The site on this target, a DUF7888 domain-containing protein from Bipolaris, poses a twofold chemical problem. It offers a strand whose backbone can take hydrogen bonds, and beside it a spread of nonpolar side chains bordered by charged ones. An 80-residue minibinder has to fit both at once. All structures and effects on binding here are a prediction model's estimates, presumably reasonable but never measured.

The target sequence: MRFSIVFLAGTAALTNAAAVPHPPQGSNAVAILFPINNWNSARETFTQSTVDAMWARNPDRNRWVAAVCYNMKWDVANRGGISDVASVKLSMGALNTDYDCFYIGRHNSLWTRGDGGYINLAVVSDNRFCSFDGRTSDLDCR

The starting binder: MDWELLYEDDDDDIKIRVYRVGSTKDEIRVIIILERNGFRIKIEILGPKKGFAKEILNIVFAILSGKDFDIDEDDFEIEE

Modelled complex:
């Protein structure tokens, strides 16, 4: 698989979503997703980029200690302890997948129900509060 | 319910179109369509009108467009 993530790593660290007038570059991140011949690679790249950008733009890092996008069935220990949920559906021809994207607060857990492989789950979290269980793909945030 | 074009950009062989596709009192639906050399990607964002769905739209737009430009609420209005 080949892709160029020119702005994803940079925009995650340098998210300047504030008003900044400027002429944009001619090439765009669309080229990152196109000529991708592998559906799994395309959705992994998109989902990881989305979660990284969510983390960079986290409105309150003391409240929200993890950012998640996940396309399988999930539960949390405390439904009042997450942000609103945005549904993000990615389609390429007949192939599609529907991610739920949200932040998770402290004193909460995310249960992926065993389906949290890289093609399904993207997570960024504050290691001071959260630990990810590689065996279950569940996240626990204290 | 008709798709309302919010943004379009054509650059050589890449087409980007962003549409608002109806909305309810509490939810907004936006579709981003990208085309290059006969390949088409569609991203549909659905969520509450307040705050976070708009943030996700801005995030996805920035990732896809590769553009660093002035994004504010008036340029990406989501009607009530």
């Amino acid at each position: 698989m080949r892709f160029s993530i020119v702005f994803l790593a940079g925009t995650a660290a340098l998210t300047n979503a504030a008003a900044v007038p400027h002429p944009p570059q001619g090439s765009n991140a669309v080229a990152i997703l196109f000529p991708i011949n592998n559906w799994n690679s395309a959705r992994e790249t998109f989902t990881q980029s989305t979660v990284d950008a969510m983390w960079a733009r986290n409105p309150d890092r003391n409240r929200w200690v993890a950012a998640v996008c996940y396309n399988m069935k999930w539960d949390v220990a405390n439904r009042g302890g997450i942000s609103d949920v945005a549904s993000v559906k990615l389609s390429m021809g007949a192939l599609n997948t529907d991610y739920d994207c949200f932040y998770i607060g402290r004193h909460n857990s995310l249960w992926t129900r065993g389906d949290g492989g890289y093609i399904n789950l993207a997570v960024v979290s504050d290691n001071r509060f959260c630990s990810f269980d590689g065996r279950t793909s569940d996240l626990d945030c204290r | 319910m008709d798709w309302e074009l919010l943004y379009e950009d054509d650059d050589d062989d890449i087409k980007i179109r962003v549409y608002r596709v109806g909305s309810t009192k509490d939810e907004i639906r936006v579709i981003i369509i990208l085309e290059r050399n006969g390949f088409r990607i569609k991203i549909e964002i659905l969520g509450p009108k307040k705050g976070f769905a708009k943030e996700i739209l801005n995030i996805v737009f920035a990732i896809l467009s590769g553009k660093d430009f002035d994004i504010d609420e008036d340029d990406f209005e989501i009607e009530e």

At the start, the binder's fourth strand pairs with target residues Ser87 to Ser91, and its helix lies across the neighboring surface. Each design makes substitutions in the current lead, initially this starting binder.

## Ile59 and Ile63

In the binder's helix, Ile59 rests on target Ala53, Met54 and Arg57, and Ile63 on target Ser49. What do I59V and I63P do?

Predicted binding is reduced. The binder shifts, Val59 meets target Thr50 and Ala53, and Pro63 only grazes the target. Proline may distort the helix, though the shorter valine could also contribute.

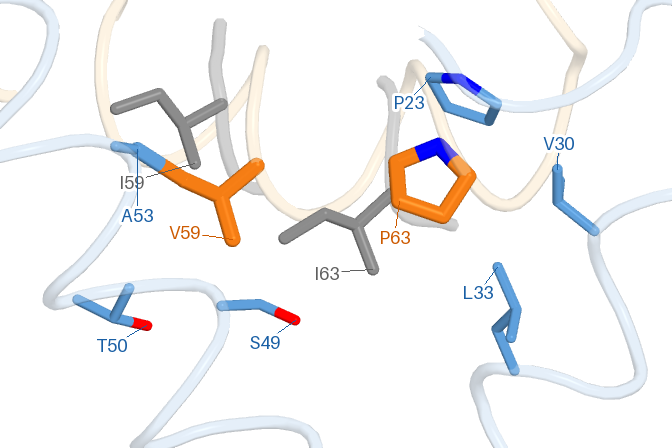
I59V and I63P near target Val30, Ser49, Thr50 and Ala53, with the old binder laid onto the new pose (old side chains gray, new ones orange, target residues blue). These views use one predicted model apiece and draw its polar contacts as dashes; the text follows the consensus of the predictions, so the two can differ.

## Ile41 and Glu55

The binder's Ile41, on the pairing strand, contacts target Leu33, Phe34 and Met92, while its Glu55 brushes target Arg57. How does shortening both, with I41V and E55D, turn out?

Predicted affinity is essentially unchanged, and the lead stays. Despite a shift in pose, Val41 keeps the same partners, while Asp55 has no lasting contact. A smaller branched nonpolar residue seems adequate at 41.

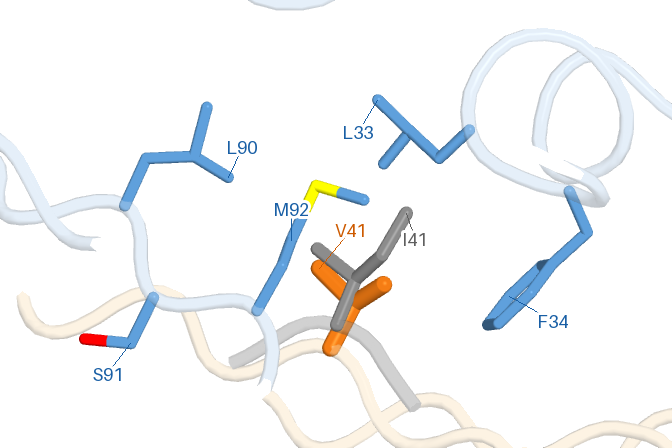
I41V beside target Leu33, Phe34 and Met92.

## Glu35 and Ile63

E35Q neutralizes a binder strand residue that skims target Phe34, and I63K puts a charge where the helix meets target Ser49. What follows?

The predicted loss is large, and the model cannot place the binder reliably. Both this design and the one with Pro63 suggest that isoleucine suits that position, but neither isolates it.

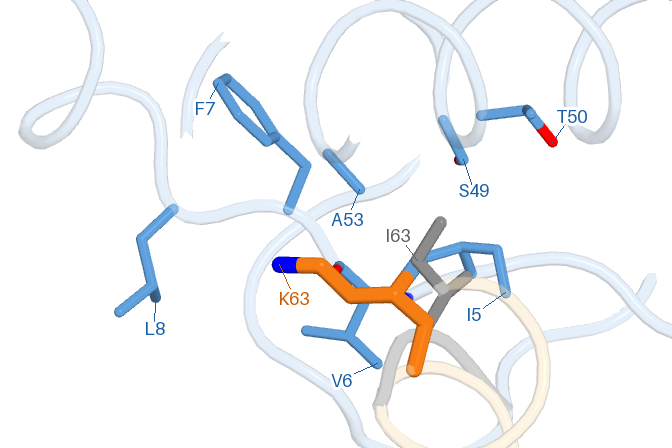
I63K with target Ile5 to Leu8, Ser49, Thr50 and Ala53.

## Lys42 and Leu46

On the pairing strand, the binder's Lys42 and Leu46 make backbone hydrogen bonds with target Ser91 and Ser87, and Lys42 also leans against Ser91. What happens with K42E and L46E?

Predicted binding is improved, and this becomes the current lead. Both backbone bonds persist. In the adjusted pose, binder Ile41 reaches target Ile36 and binder Asp70 forms a salt bridge with target Arg57. The added negative charge may complement Lys89 on the target strand, although no direct pairing shows this.

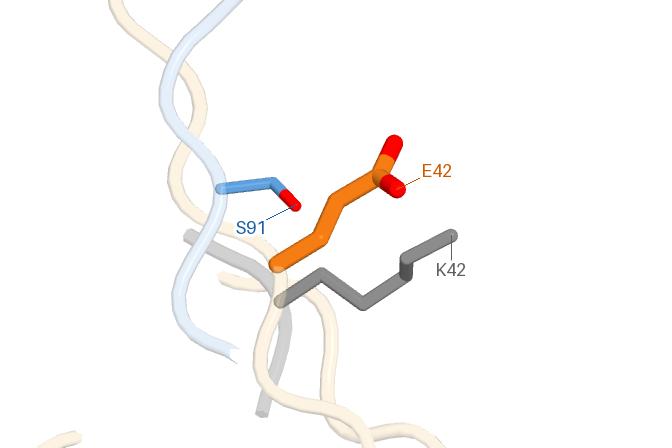
K42E next to target Ser91.

## Glu46 and Phe69

The binder's new Glu46 bonds through its backbone to target Ser87, and its loop residue Phe69 has no regular target partner. Where do E46D and F69L leave the design?

It scores above the lead and replaces it. Asp46 keeps the backbone bond, and Leu69 stays off the target. Binder Ile63 gains target Ala53, while other contacts go, including that of binder Ile41 with target Ile36. The contacts do not explain the predicted gain.

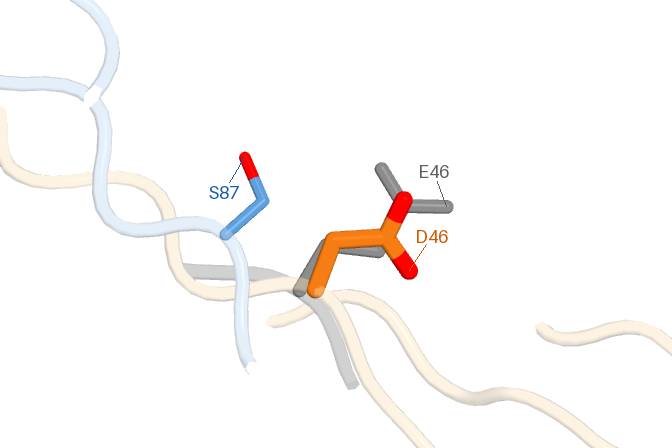
E46D next to target Ser87.

## Ile14 and Ile43

The binder's Ile14, on its second strand, lightly touches target Gly26, Ala29 and Val30. Its Ile43, on the pairing strand, sits against target Phe46 and Leu90. How do I14F and I43L fare?

Predicted affinity decreases sharply. Leu43 keeps its partners, but Phe14 finds none, and contacts with target Val30, Leu33 and Phe34 are lost elsewhere. Either the bulky ring or leucine's different branching may displace the binder.

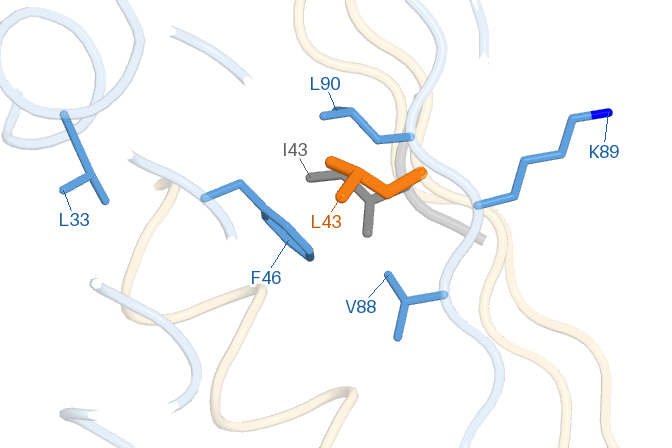
I43L among target Leu33, Phe46 and Leu90.

## Ile43 and Leu64

Here I43L comes with L64M, at a binder helix position that contacts target Ala29 and Leu33. What does this combination give?

It scores far below the lead. Leu43 again meets target Phe46 and Leu90, but Met64 disengages and binder Val60 loses target Phe46. With I43L common to both losses, isoleucine's branching near the backbone, which suits strands, may matter. The accompanying substitutions leave that uncertain.

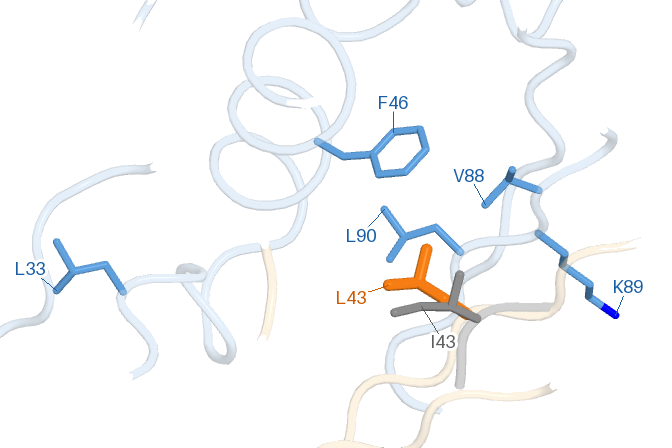
I43L with target Phe46, Val88 and Leu90.

## Pro48 and Asn58

The binder's loop residue Pro48 lies against target Asp84, and Asn58 in its helix just reaches target Arg57. What comes of P48H and N58W?

A large predicted loss results. His48 still meets Asp84, while Trp58 makes no stable contact. The binder moves, exchanging contacts at target Val30, Leu33 and Phe34 for ones at Ile36, Asn37 and Cys101. These changes reveal no clear cause.

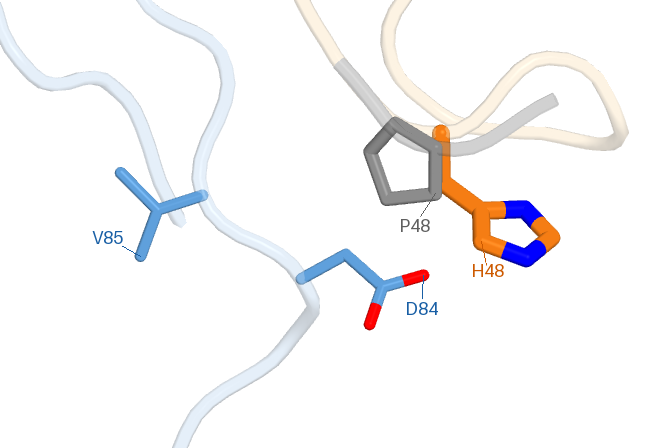
P48H beside target Asp84 and Val85.

## Glu42 and Gly66

E42D shortens the binder residue paired with target Ser91, and G66L adds a side chain to a loop that passes target Pro23 and Pro24. Which way does the prediction move?

The design scores below the lead. Asp42 retains the backbone bond, Leu66 has no lasting partner, and contacts with target Val30 and Phe34 drop away. Aspartate's weak preference for strands or the loss of glycine's flexibility could be responsible.

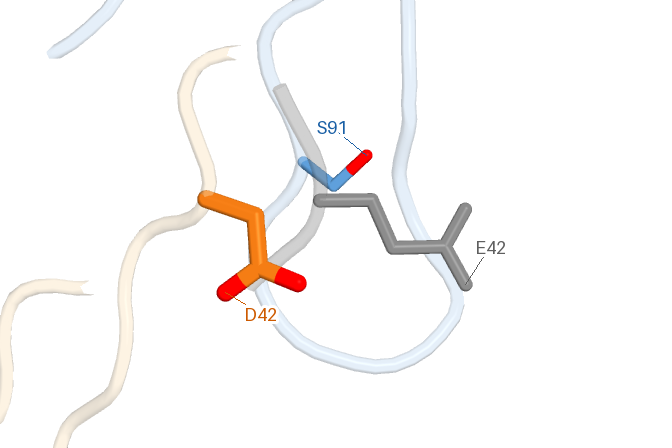
E42D next to target Ser91.

## Ile59 and Leu64

In the binder's helix, Ile59 covers target Ala53, Met54 and Arg57, and Leu64 meets target Ala29 and Leu33. What is the effect of I59P and L64Q?

Predicted binding is greatly reduced, with no dependable placement of the binder. Proline lacks the backbone NH that a helix uses, and glutamine makes a nonpolar contact polar, so either could disrupt the fit.

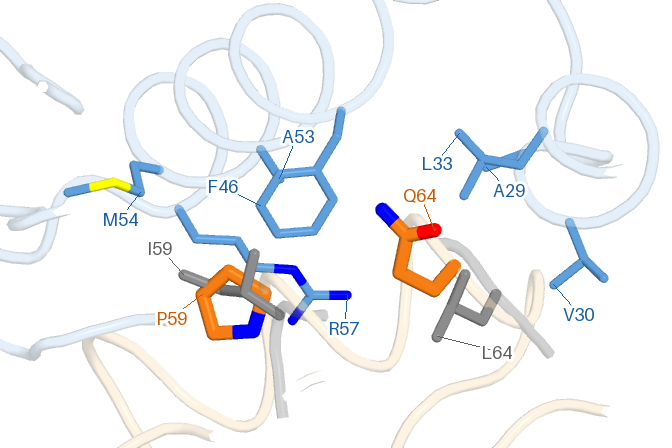
I59P and L64Q with target Ala29, Leu33, Ala53, Met54 and Arg57.

## Leu34 and Phe39

The binder's Leu34, on its third strand, grazes target Ala29 and Leu33, and its Phe39 contacts target Phe34. How does the interface respond to L34K and F39Y?

Predicted affinity falls steeply, and the binder's position becomes uncertain. Both substitutions add polarity beside a nonpolar patch, and Lys34 might also unsettle the binder's own core.

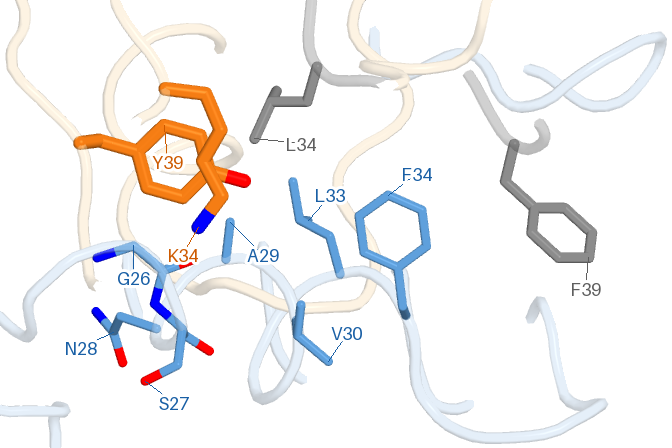
L34K and F39Y laid onto the earlier design's pose, near target Ala29, Leu33 and Phe34.

## Ile41 and Glu42

I41R alters the binder side chain facing target Leu33, Phe34 and Met92, while E42L alters its neighbor, paired with target Ser91. What does that do?

The design scores well below the lead. Leu42 keeps the backbone bond, and Arg41 touches Phe34 and Met92 but loses Leu33. This nonpolar patch accepts valine but probably accommodates a charge poorly. Removing the acid at 42 may also cost something.

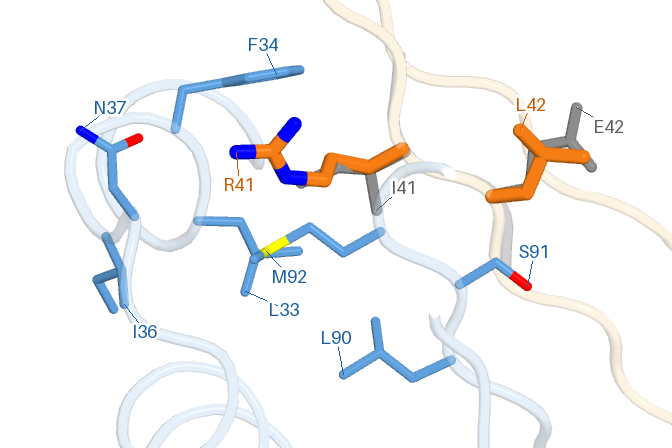
I41R and E42L with target Leu33, Phe34, Ser91 and Met92.

## Glu42 and Phe52

The binder's Glu42 pairs with target Ser91, and Phe52 in its helix nestles against target Asp84, Val85, Ala86 and Tyr103. What happens with E42R and F52E?

The predicted loss is severe. Arg42 loses the backbone bond, and Glu52 moves to target Trp64 and Ser83, close to the like charge of Asp84. Repulsion and the missing ring are plausible causes, alongside the weakened strand pairing.

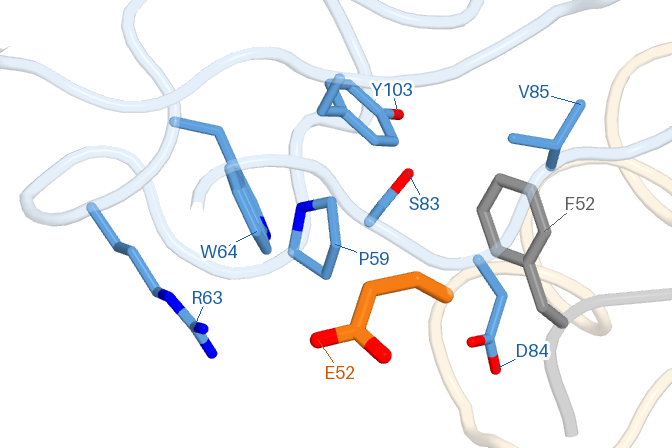
F52E near target Trp64, Ser83, Asp84 and Tyr103.

## Asp13 and Val60

The binder's loop residue Asp13 brushes target Val30, and Val60 in its helix contacts target Phe46. How do D13E and V60F work out?

Predicted binding is much reduced. Glu13 is disengaged, and Phe60 settles among target Thr50, Met54, Ala86, Val88 and Cys101. Meanwhile binder Ile41, Ile43 and Ile45 lose target Met92, Leu90 and Val88, respectively. The ring probably makes room for itself at the strand's expense.

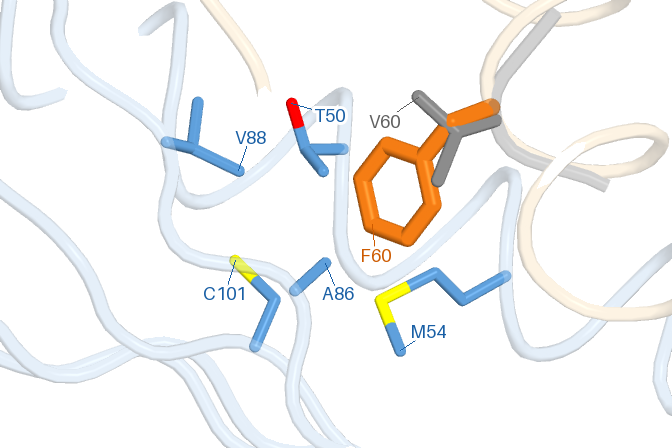
V60F among target Thr50, Met54, Ala86, Val88 and Cys101, with the old binder laid onto the new pose.

## Ile56 and Gly66

In the binder, helix residue Ile56 meets target Met54 and Ala86, while Gly66 skims target Pro23 and Pro24. What do I56W and G66W bring?

They bring a large predicted loss. Trp56 keeps only Ala86, Trp66 reaches target Val30, and the binder's strand loses target Leu90 and Met92. Tryptophan may be too big here, and both replacements of Gly66 now coincide with losses.

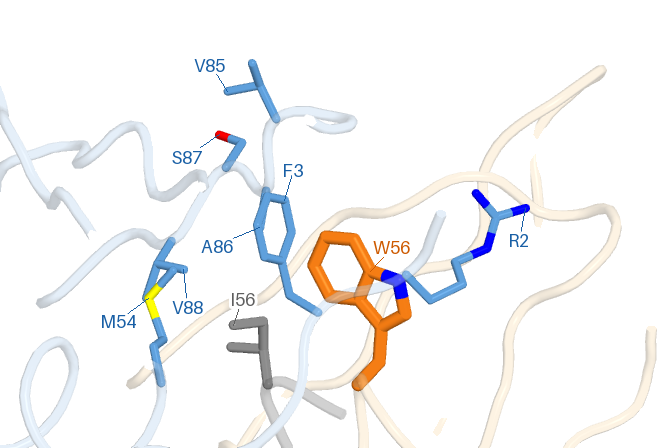
I56W near target Met54, Ala86 and Val88.

## Glu44 and Ile45

On the pairing strand, binder Glu44 makes a backbone bond with target Lys89, and binder Ile45 contacts target Val88. What results from E44K and I45F?

Predicted affinity decreases markedly. The backbone bond survives, but Phe45 moves to target Ala86, which binder Phe52 loses. The new ring may crowd Phe52, and Lys44 may be repelled by Lys89.

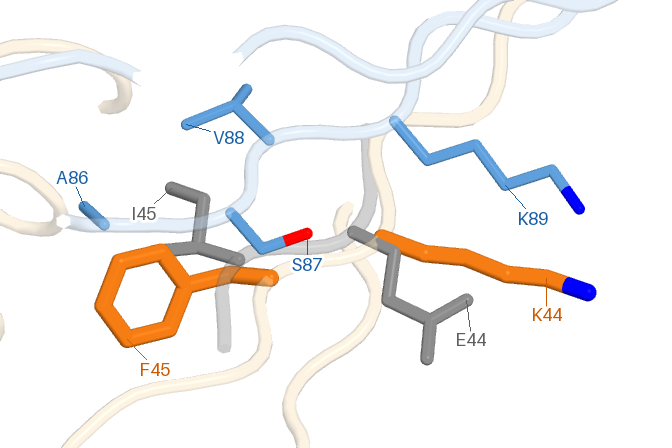
E44K and I45F along target Ala86 to Lys89.

## Ile43 and Phe52

I43D replaces the binder side chain against target Phe46 and Leu90, and F52K replaces the ring by target Asp84, Val85, Ala86 and Tyr103. How does this pair score?

It scores far below the lead, and no trustworthy arrangement emerges. Burying aspartate is likely costly. Either charge at 52 accompanies a large predicted loss, suggesting that the ring matters more than pairing with Asp84.

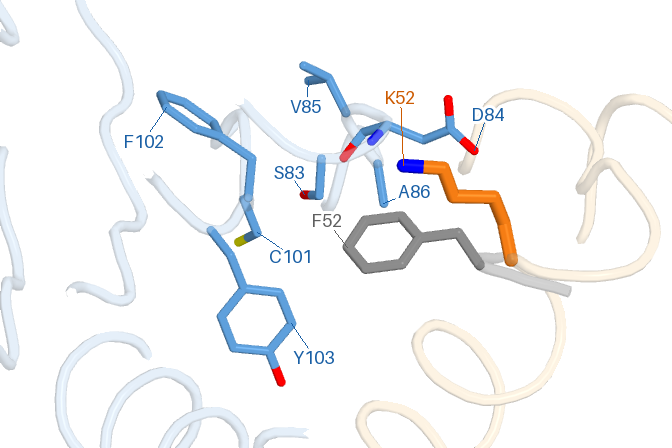
F52K laid onto the earlier design's pose, near target Asp84, Ala86 and Tyr103.

## Gly47 and Pro48

In the loop after the pairing strand, binder Gly47 grazes target Val85 and binder Pro48 rests on target Asp84. What do G47M and P48K do?

Predicted binding is improved, making this the current lead. Neither new side chain holds a steady contact. The binder shifts, giving up some contacts with target Val30, Leu33 and Phe34, while its Leu34 reaches target Ile36 and its Arg36 hydrogen-bonds to the target backbone at Ala31 and Phe34. The benefit is probably indirect, through a reshaped loop.

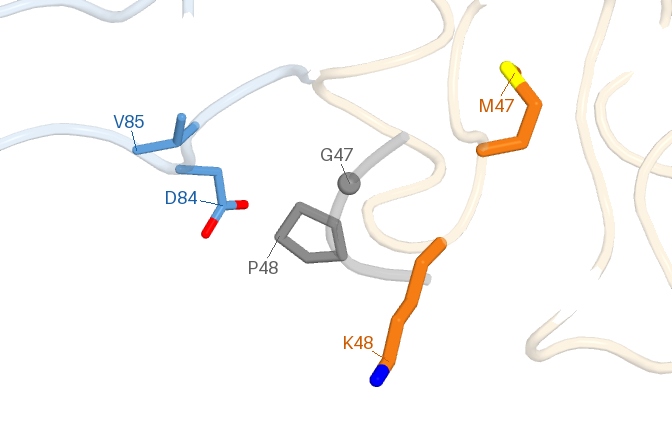
G47M and P48K near target Asp84 and Val85.

## What the target wants

The best design overall carries K42E, L46D (by way of glutamate), G47M, P48K and F69L. Its interface is confidently modelled, and its predicted binding is far above that of the start.

Its sequence: MDWELLYEDDDDDIKIRVYRVGSTKDEIRVIIILERNGFRIEIEIDMKKKGFAKEILNIVFAILSGKDLDIDEDDFEIEE

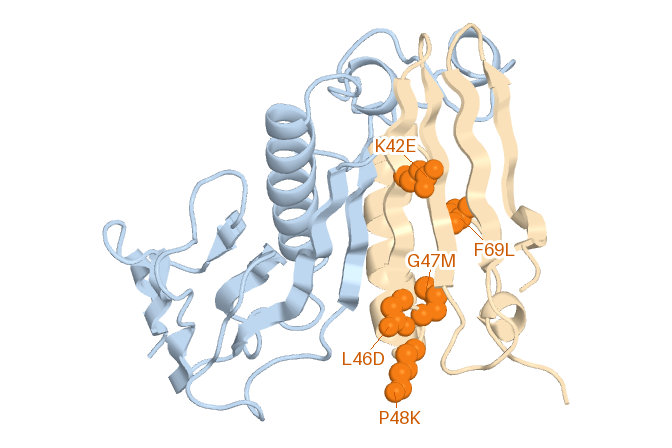
The whole final complex, with the target pale blue, the binder pale orange and side chains that differ from the start as orange spheres.

The predictions favor a binder strand whose residues 42, 44 and 46 make backbone bonds with target Ser91, Lys89 and Ser87, with acidic side chains at all three in the best design. The alternating positions call for branched nonpolar residues: isoleucine or valine at 41 by target Phe34 and Met92, Ile43 against Phe46 and Leu90, and Ile45 against Val88.

In the binder's helix, they favor aromatic Phe52 by target Ala86 and Tyr103, followed by moderate-sized nonpolar residues at 56, 59, 60, 63 and 64. At the rim, the best design sets binder Leu34 and Phe39 against target Ile36, bonds binder Arg36 to the target backbone, and pairs binder Glu55 with target Arg57.

The predictions disfavor charges at the nonpolar positions, proline within the helix, large rings at 45, 56 or 60, and replacing Gly66. Even leucine at 43 is suspect. Because every design changes two residues together, these single-position preferences remain inferences.